# Substitutions in a nanobody modelled against the ribonuclease P protein

A histidine on a loop of the bacterial ribonuclease P protein component marked the place where two binding loops of a designed nanobody (VHH) converged. Beside it, the target presented a hydrophobic patch bordered by basic side chains. All structures and effects on binding described here were computed, and none was measured.

Target sequence: MILRTHRFHGHNSLNFVYAKGSSFRASNMSLRVVLNQRRQAYRCAVVVSKKTSKSAVVRNRIRRRIFEQIRLNGEKIQKPWDIVVTVHSDQVAQVTSDELNTTLKKLLLQAGVLE

Starting nanobody: QVQLQESGGGLVQPGGSLRLSCAASGLDIDDATVGWFRQAPGKEREFVAMINGLIDSTDYADSVKGRFTISRDNGKNTVYLQMDSLKPEDTAVYYCAARKGPFGPGPPDGGFKSWGQGTQVTVSS

This is the structural model for those sequences.
């Protein structure tokens, strides 16, 4: 079963990404990435705080939408990247899937994560 | 100052269920990591379950996976541990613990700086 191999689990530390990663920014979200040579596959987390939205429903929708876009690009993520997406605007819950894909793909390309 | 108050412990027969609560103040559980740990007499404290509110992720010790469920109430700043199919080996003092944010030292035994006083769970015939 590999369904969850591409997500950070709750006990995994994100400190390595924060300390050693490189950051790339768009208006409504940022991407922080670092290559984790101790792993065989990429993993991802999506950070959405209450500053972004007080609604848990909205925060969870944002997480689902971003995670799905990363999955759709997953075949092009050929190295064990640790990927953290931090969302700064609740507009991410409402933008079209095409707009979301364009923003996220641009960040991933800038970061060298996509082949 | 962060304060964590556990409740819901008690005596239950094998196969029974309990729900533990951890009410937090001074800390927003949606912006924190909250965990449950337990300690049986003569044993070291061990990780049971945790929930990271910022990334909405959970994790469980292998010994409780499939029987215990960690959850939170978005409006009550409270984390729950639903414990089903309880066994005598689940007998322990259960502690709630927390750290702020998604970033911090690694596994559940490290980085948790706020701890509750514990609640006793006893599973006996």
């Amino acid at each position: 079963m590999i369904l969850r191999t591409h997500r950070f689990h709750g006990h995994n530390s994100l400190n390595f990404v924060y300390a050693k990663g490189s950051s790339f920014r768009a208006s409504n979200m940022s991407l922080r990435v670092v290559l984790n040579q101790r792993r065989q596959a990429y993993r991802c987390a999506v950070v959405v705080s209450k500053k972004t939205s007080k609604s848990a429903v909205v925060r969870n929708r944002i997480r689902r939408r971003i995670f799905e876009q990363i999955r759709l690009n997953g075949e092009k993520i050929q190295k064990p990247w640790d990927i953290v997406v931090t969302v700064h605007s609740d507009q991410v819950a409402q933008v079209t899937s095409d707009e979301l894909n364009t923003t996220l793909k641009k960040l991933l390309l800038q970061a060298g994560v996509l082949e | 100052q962060v304060q964590l108050q556990e409740s819901g412990g008690g005596l239950v027969q094998p196969g029974g269920s309990l729900r533990l609560s951890c009410a937090a103040s001074g800390l927003d559980i949606d912006d924190a990591t909250v965990g449950w740990f337990r300690q049986a007499p003569g044993k070291e404290r061990e990780f049971v379950a945790m929930i990271n509110g910022l990334i909405d992720s959970t994790d469980y010790a292998d010994s409780v996976k499939g029987r215990f469920t960690i959850s939170r109430d978005n409006g009550k700043n409270t984390v729950y541990l639903q414990m089903d199919s309880l066994k005598p080996e689940d007998t322990a003092v259960y502690y709630c613990a927390a750290r702020k944010g998604p970033f911090g030292p690694g596994p559940p035994d490290g980085g948790f700086k706020s701890w509750g006083q514990g609640t006793q769970v006893t599973v006996s015939s």

Numbering runs sequentially along each chain and follows no antibody scheme. In the starting model, the binder's CDR2 and CDR3 loops met at that histidine, His11, while Asp28 and Asp30 of CDR1 formed salt bridges with target Lys50. Asp30 also paired with target Arg59. Each candidate was built from, and compared with, the current lead, initially the starting design.

## 1. Positions 56 and 57

Together, p.Asp56Glu and p.Ser57Val in CDR2 were predicted to destabilize the complex severely. Asp56 had rested against target Arg63, and Ser57 had hydrogen-bonded to the backbone of target Phe8. The candidate could not be placed reliably on the target. Glutamate lengthens the acidic side chain and valine lacks a hydroxyl, so either could have disturbed the fit.

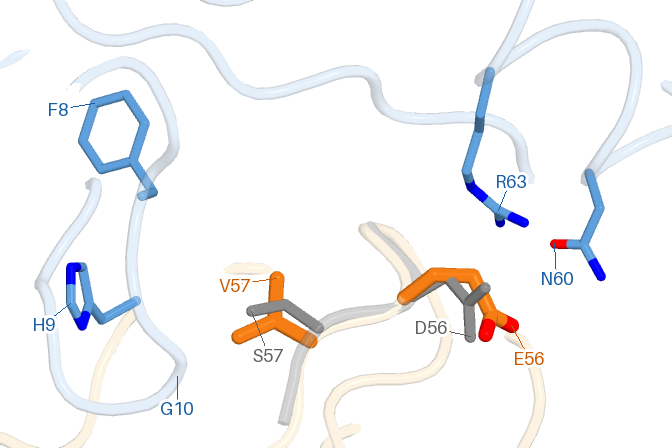
Substitutions p.Asp56Glu and p.Ser57Val, with old side chains in gray, new ones in orange, and target residues including Phe8 and Arg63 in blue. These views use one predicted model apiece and draw its polar contacts as dashes; the discussion ignores those that don't recur across predictions.

## 2. Positions 104 and 106

The CDR3 pair p.Gly104Arg and p.Gly106Val brought a large predicted destabilization. The Gly104 backbone had hydrogen-bonded to target Ser13 and Asn15, while Gly106 had grazed target His11. No dependable binding geometry remained. The added side chains may have crowded the turn or restricted its shape.

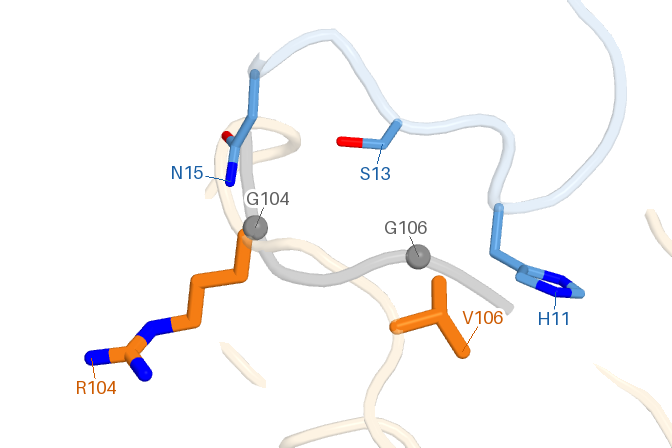
Substitutions p.Gly104Arg and p.Gly106Val beside target His11, Ser13 and Asn15.

## 3. Position 56

On its own, p.Asp56Tyr was predicted to destabilize the complex greatly. The aspartate had lain against target Arg63, whereas the tyrosine candidate had no trustworthy placement. A small, negatively charged side chain probably suited this arginine better than a bulky neutral ring.

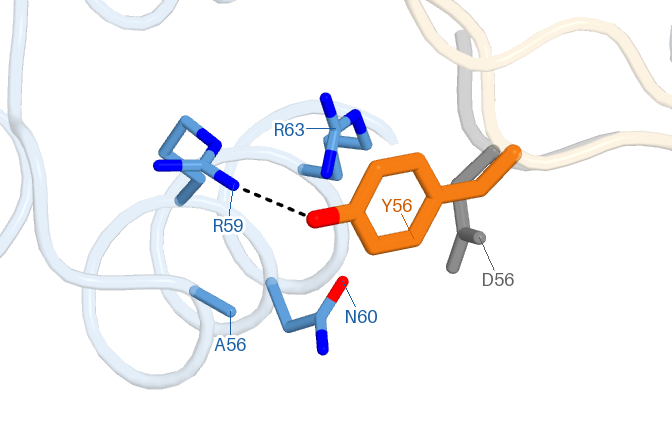
Substitution p.Asp56Tyr near target Arg59, Asn60 and Arg63.

## 4. Positions 28 and 105

Combining p.Asp28Ser in CDR1 with p.Pro105His in CDR3 strongly destabilized the modelled complex. Asp28 had formed a salt bridge with target Lys50, and Pro105 had only brushed target Asn15. The new arrangement was uncertain. Loss of the charge pair was a plausible cause, but so was loss of proline's restraint on the loop.

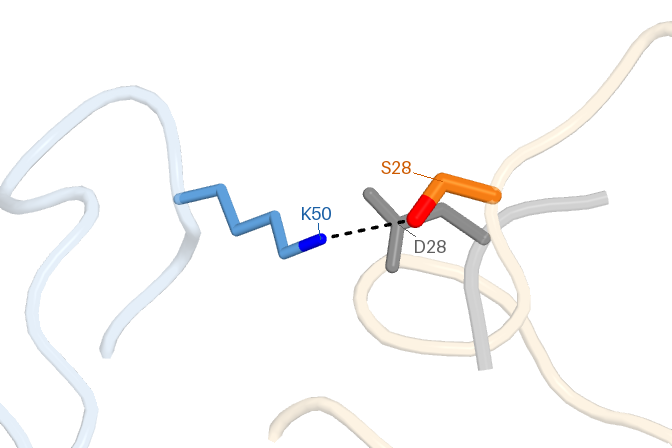
Substitution p.Asp28Ser beside target Lys50.

## 5. Position 55

The CDR2 substitution p.Ile55Ser was predicted to be highly destabilizing. Isoleucine had covered Ala45 and Val47 on a target strand, and without it no credible docking emerged. Small, polar serine was presumably unable to bury that hydrophobic surface.

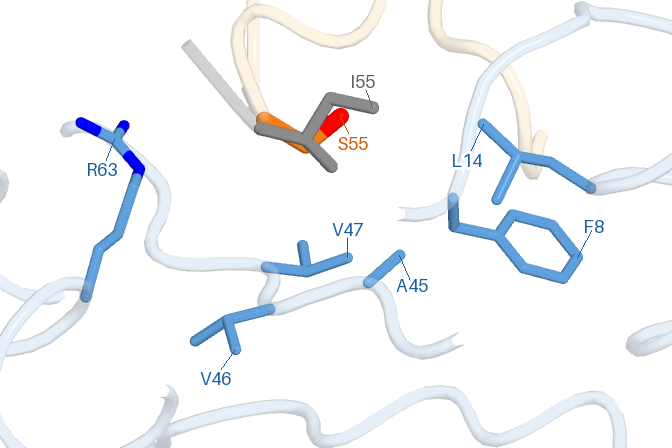
Substitution p.Ile55Ser with target Leu14, Ala45 and Val47.

## 6. Position 107

In CDR3, p.Pro107Phe left the predicted stability about the same. Proline had made marginal contact with target His11, and phenylalanine found no lasting partner. The ring apparently added nothing to the interface, and it was not kept.

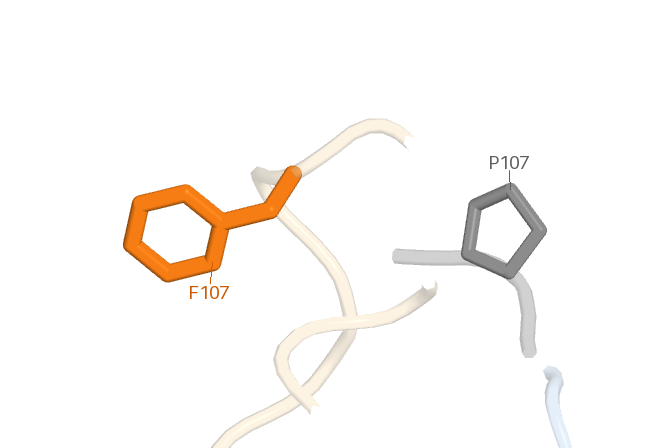
Substitution p.Pro107Phe, with the old binder overlaid on the new pose and no target residue close enough to draw.

## 7. Position 102

A large predicted destabilization followed p.Pro102Asp in CDR3. Proline had sat against Leu14 on a target helix, but the candidate's position could not be established. Aspartate would bring a charge to a nonpolar surface and also loosen the backbone, and either might explain the result.

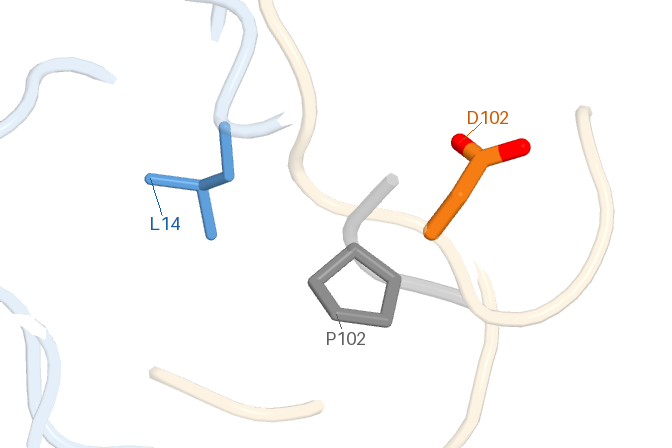
Substitution p.Pro102Asp beside target Leu14, with the candidate overlaid on the earlier design's pose.

## 8. Positions 57 and 103

The candidate carrying p.Ser57Tyr and p.Phe103Trp was predicted to form a much less stable complex. Ser57 had bonded to the backbone of target Phe8, and Phe103 in CDR3 had nestled among target Leu14, Asn15 and Tyr18. Neither replacement could be located with confidence. Both were larger, suggesting crowding at one or both sites.

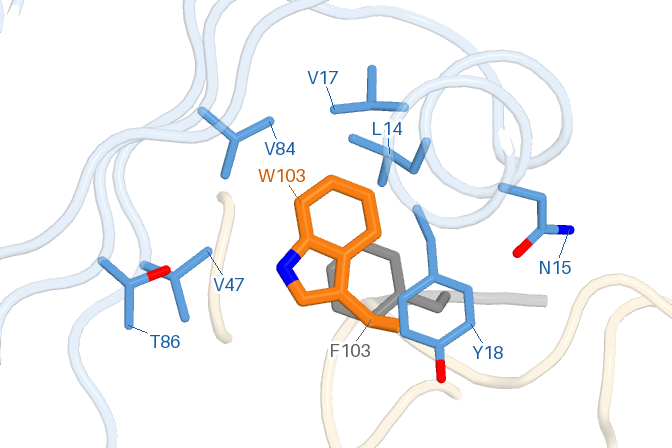
Substitution p.Phe103Trp among target Leu14, Asn15, Tyr18 and Val84.

## 9. Positions 50 and 105

Pairing p.Met50Tyr in CDR2 with p.Pro105Val in CDR3 was predicted to destabilize the complex. Met50 had lain along target Gly10 and His11, with Pro105 at the fringe of target Asn15. The candidate's binding mode was unresolved. A rigid ring may have followed the target loop less easily than flexible methionine, although the lost proline could also have mattered.

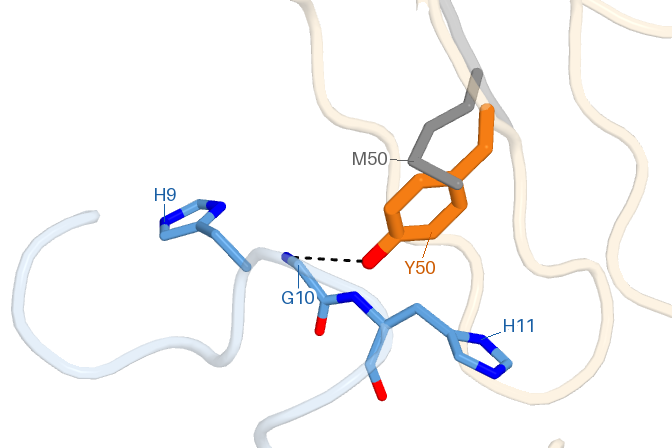
Substitution p.Met50Tyr beside target His9, Gly10 and His11.

## 10. Position 104

Predicted stability was essentially unchanged by p.Gly104Ser. Serine kept the backbone hydrogen bond to target Asn15 and leaned against target Ser13, to which glycine had hydrogen-bonded. A small side chain thus seemed tolerable in this setting, but the starting design remained the current lead.

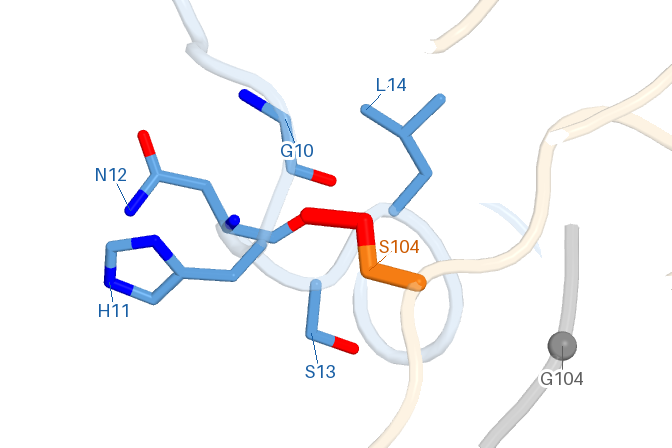
Substitution p.Gly104Ser near target Asn12, Ser13 and Leu14, with the old binder overlaid on the new pose.

## 11. Positions 33 and 54

Together, p.Thr33Val in CDR1 and p.Leu54Phe in CDR2 were predicted to stabilize the complex, and this candidate became the current lead. Position 33 had no persistent target contact before or after. Like leucine, Phe54 lay against target Val47 and Ser49, and its backbone hydrogen-bonded to the target's Val48 backbone and to Arg63.

Elsewhere, binder Ser57 lost its bond to target Phe8, and binder framework residue Arg72 no longer sat near target Arg63. Less repulsion between these positive charges may have helped, but the contacts did not reveal which substitution was responsible.

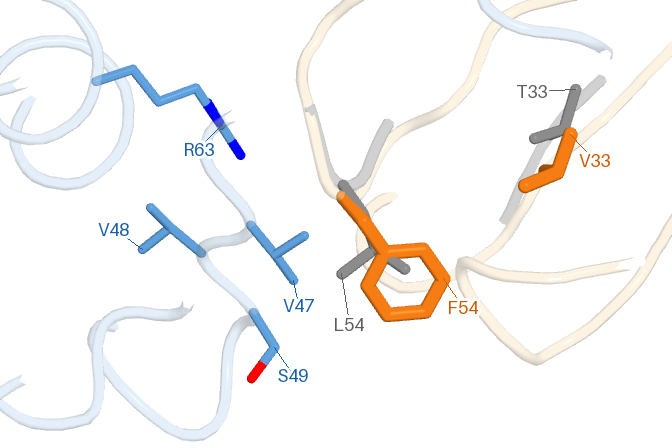
Substitutions p.Thr33Val and p.Leu54Phe with target Val47, Val48, Ser49 and Arg63.

## 12. Positions 53 and 106

Adding p.Gly53Ala in CDR2 and p.Gly106Phe in CDR3 brought a large predicted stabilization, and both were carried forward. Ala53 preserved the backbone hydrogen bond to target Arg63. Whereas Gly106 had only skimmed target His11, Phe106 settled against Asn15 and Phe16 on the target helix. Binder Asp59 also gained a hydrogen bond to the backbone of target Gly10, although binder Asp28, Phe54 and Pro107 lost packing against target Lys50, Val47 and His11, respectively.

Burial of more helical surface by the new ring was the most evident explanation. Alanine might also have steadied CDR2, and the two effects were not separated.

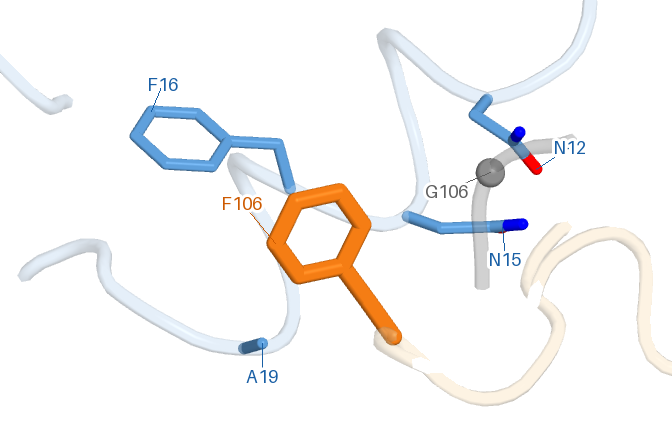
Substitution p.Gly106Phe with target Asn12, Asn15, Phe16 and Ala19, the old binder overlaid on the new pose.

## 13. Positions 52 and 103

With p.Asn52Ser in CDR2 and p.Phe103Leu in CDR3, the complex was predicted to be sharply destabilized. Phe103 had engaged target Leu14, Tyr18 and Val84, but leucine scarcely reached Tyr18. Position 52 exchanged a faint contact with target Leu14 for packing and a hydrogen bond at His11. Other contacts shifted around that histidine, and binder Asp59 and Gly104 lost their bonds to target Gly10 and Asn15, respectively. The new interactions seemingly could not offset these losses and an underfilled hydrophobic pocket.

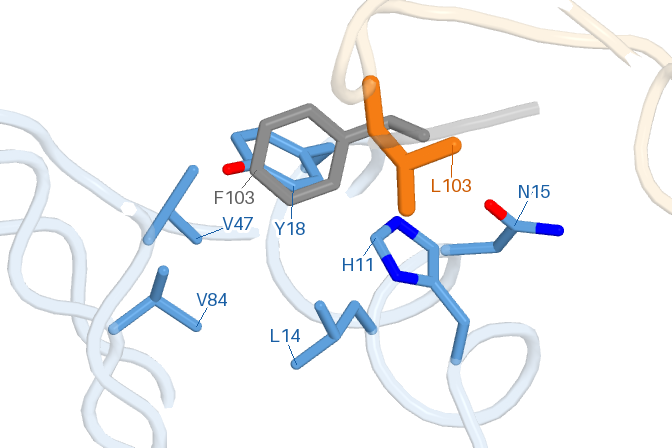
Substitution p.Phe103Leu among target Leu14, Tyr18, Val47 and Val84.

## 14. Positions 104 and 110

The CDR3 substitutions p.Gly104Ser and p.Gly110Asp were predicted to destabilize the complex severely. Ser104 retained the backbone bond to target Asn15, but Asp110 only grazed target Asn12, to which the Gly110 backbone had hydrogen-bonded. Binder Phe106 came away from target Asn15 and Phe16, and binder Asp59 lost its bond to target Gly10. The earlier tolerance of Ser104 pointed toward Asp110 as the cause, though serine might have behaved differently in a loop now carrying Phe106.

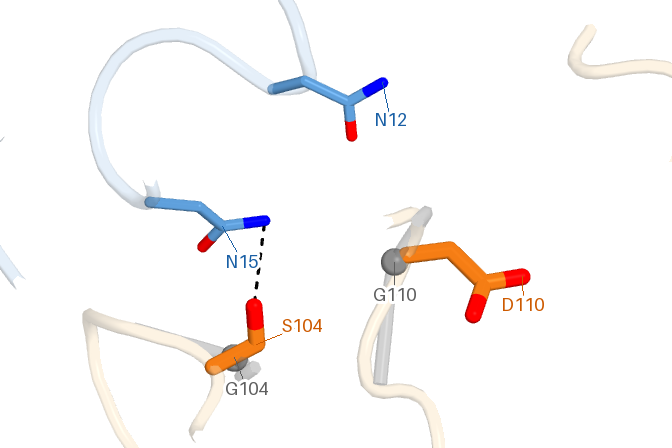
Substitutions p.Gly104Ser and p.Gly110Asp near target Asn12 and Asn15.

## 15. Positions 54 and 55

In CDR2, p.Phe54Leu with p.Ile55Lys greatly destabilized the computed complex. Phe54 had contacted target Ser49 and bonded through its backbone to Val48 and Arg63, while Ile55 had rested on target Leu14 and Val47. No reliable arrangement survived. Since Leu54 had been accommodated in the starting design, a charged lysine facing the hydrophobic patch was the likelier main cause.

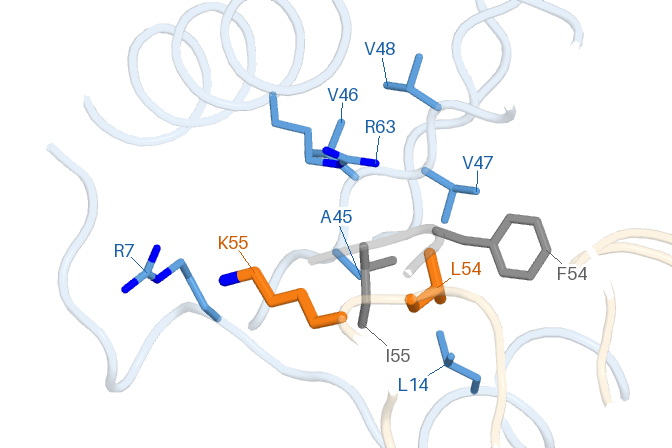
Substitutions p.Phe54Leu and p.Ile55Lys with target Leu14, Val47, Val48 and Arg63.

## 16. Position 107

On its own, p.Pro107Arg was predicted to stabilize the complex, and it entered the current lead. Proline had lacked a consistent target contact, whereas the Arg107 backbone hydrogen-bonded to target Asn12. Binder Pro105 and Pro108 gained backbone bonds to target Asn15 and His11, respectively.

No salt bridge appeared, so the benefit probably came from a better-seated loop. Removing proline was not necessarily sufficient, because phenylalanine here had made no appreciable difference in the starting design.

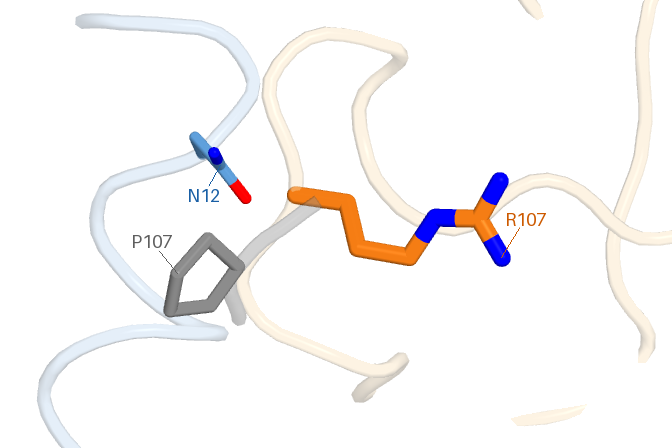
Substitution p.Pro107Arg beside target Asn12.

## 17. Position 109

The CDR3 substitution p.Asp109Asn was predicted neither to stabilize nor to destabilize the complex appreciably, and it was not retained. Aspartate had just reached target His11, and asparagine made no sustained contact. The charge at this peripheral position appeared to matter little.

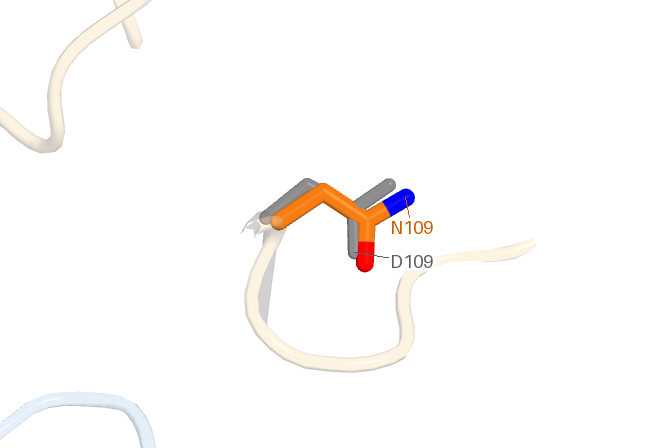
Substitution p.Asp109Asn, with no target residue near enough to draw.

## 18. Positions 103 and 111

Combining p.Phe103Thr and p.Gly111Asp in CDR3 produced a large predicted destabilization. Threonine kept contact with target Tyr18 but not Leu14 or Val84, and Asp111 lost glycine's light touch on target Asn15. Binder Phe106 and Arg107 both disengaged from target Asn12, while binder Asp59 traded contact with target His9 for a bond to the His11 backbone. As with leucine, a smaller residue at 103 probably left the pocket underfilled, although Asp111 may have contributed.

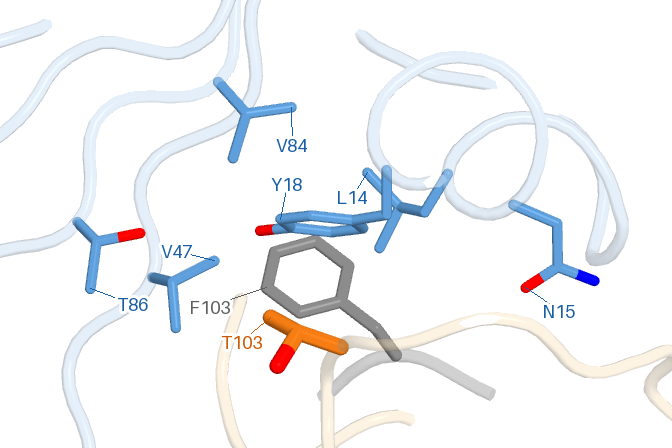
Substitution p.Phe103Thr among target Leu14, Tyr18 and Val84.

## The resulting design and the target's preferences

Candidate 16 was the best overall, carrying p.Thr33Val, p.Gly53Ala, p.Leu54Phe, p.Gly106Phe and p.Pro107Arg. Its interface was modelled with confidence, and its complex was predicted to be far more stable than the starting one.

Final sequence: QVQLQESGGGLVQPGGSLRLSCAASGLDIDDAVVGWFRQAPGKEREFVAMINAFIDSTDYADSVKGRFTISRDNGKNTVYLQMDSLKPEDTAVYYCAARKGPFGPFRPDGGFKSWGQGTQVTVSS

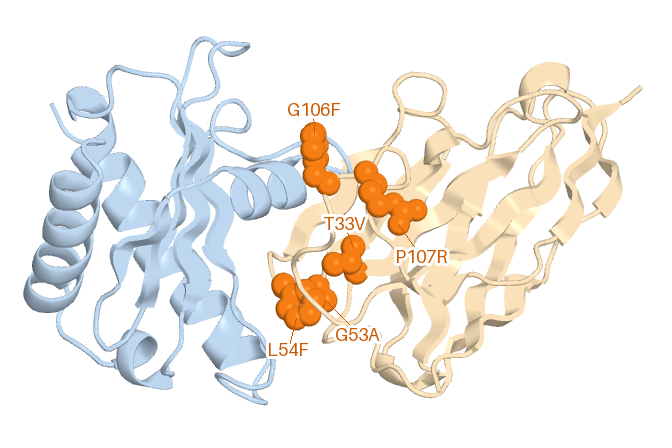
The whole final complex, with the target in pale blue, the binder in pale orange, and side chains that differ from the start as orange spheres.

The predictions favored a binder with a hydrophobic center. Ile55 covered target Leu14, Ala45 and Val47, Pro102 met Val47, and Phe103 sat among target Leu14, Tyr18 and Val84. Every replacement of Phe103 fared poorly, although each came with a second substitution. Aromatic rings at binder positions 54 and 106, also introduced in paired changes, flanked this center, the former at target Ser49 and the latter at Asn12, Asn15 and Phe16.

Around the center, the models favored aspartates at binder positions 28, 30 and 56, facing the basic rim of target Lys50, Arg59 and Arg63. Flexible Met50 and hydrogen-bonding Asp59 of the binder lined the target's histidine loop. Backbone hydrogen bonds tied CDR2 to target Val48 and Arg63, and tied CDR3, with arginine at 107, to target His11, Asn12 and Asn15.

The predictions argued against polar or charged residues at binder positions 55 and 102, and against a bulky ring at 56. Less directly, they discouraged resizing Phe103, removing the charge at 28, or placing a charged side chain at 104 or 110, where the CDR3 backbone lay close to the target.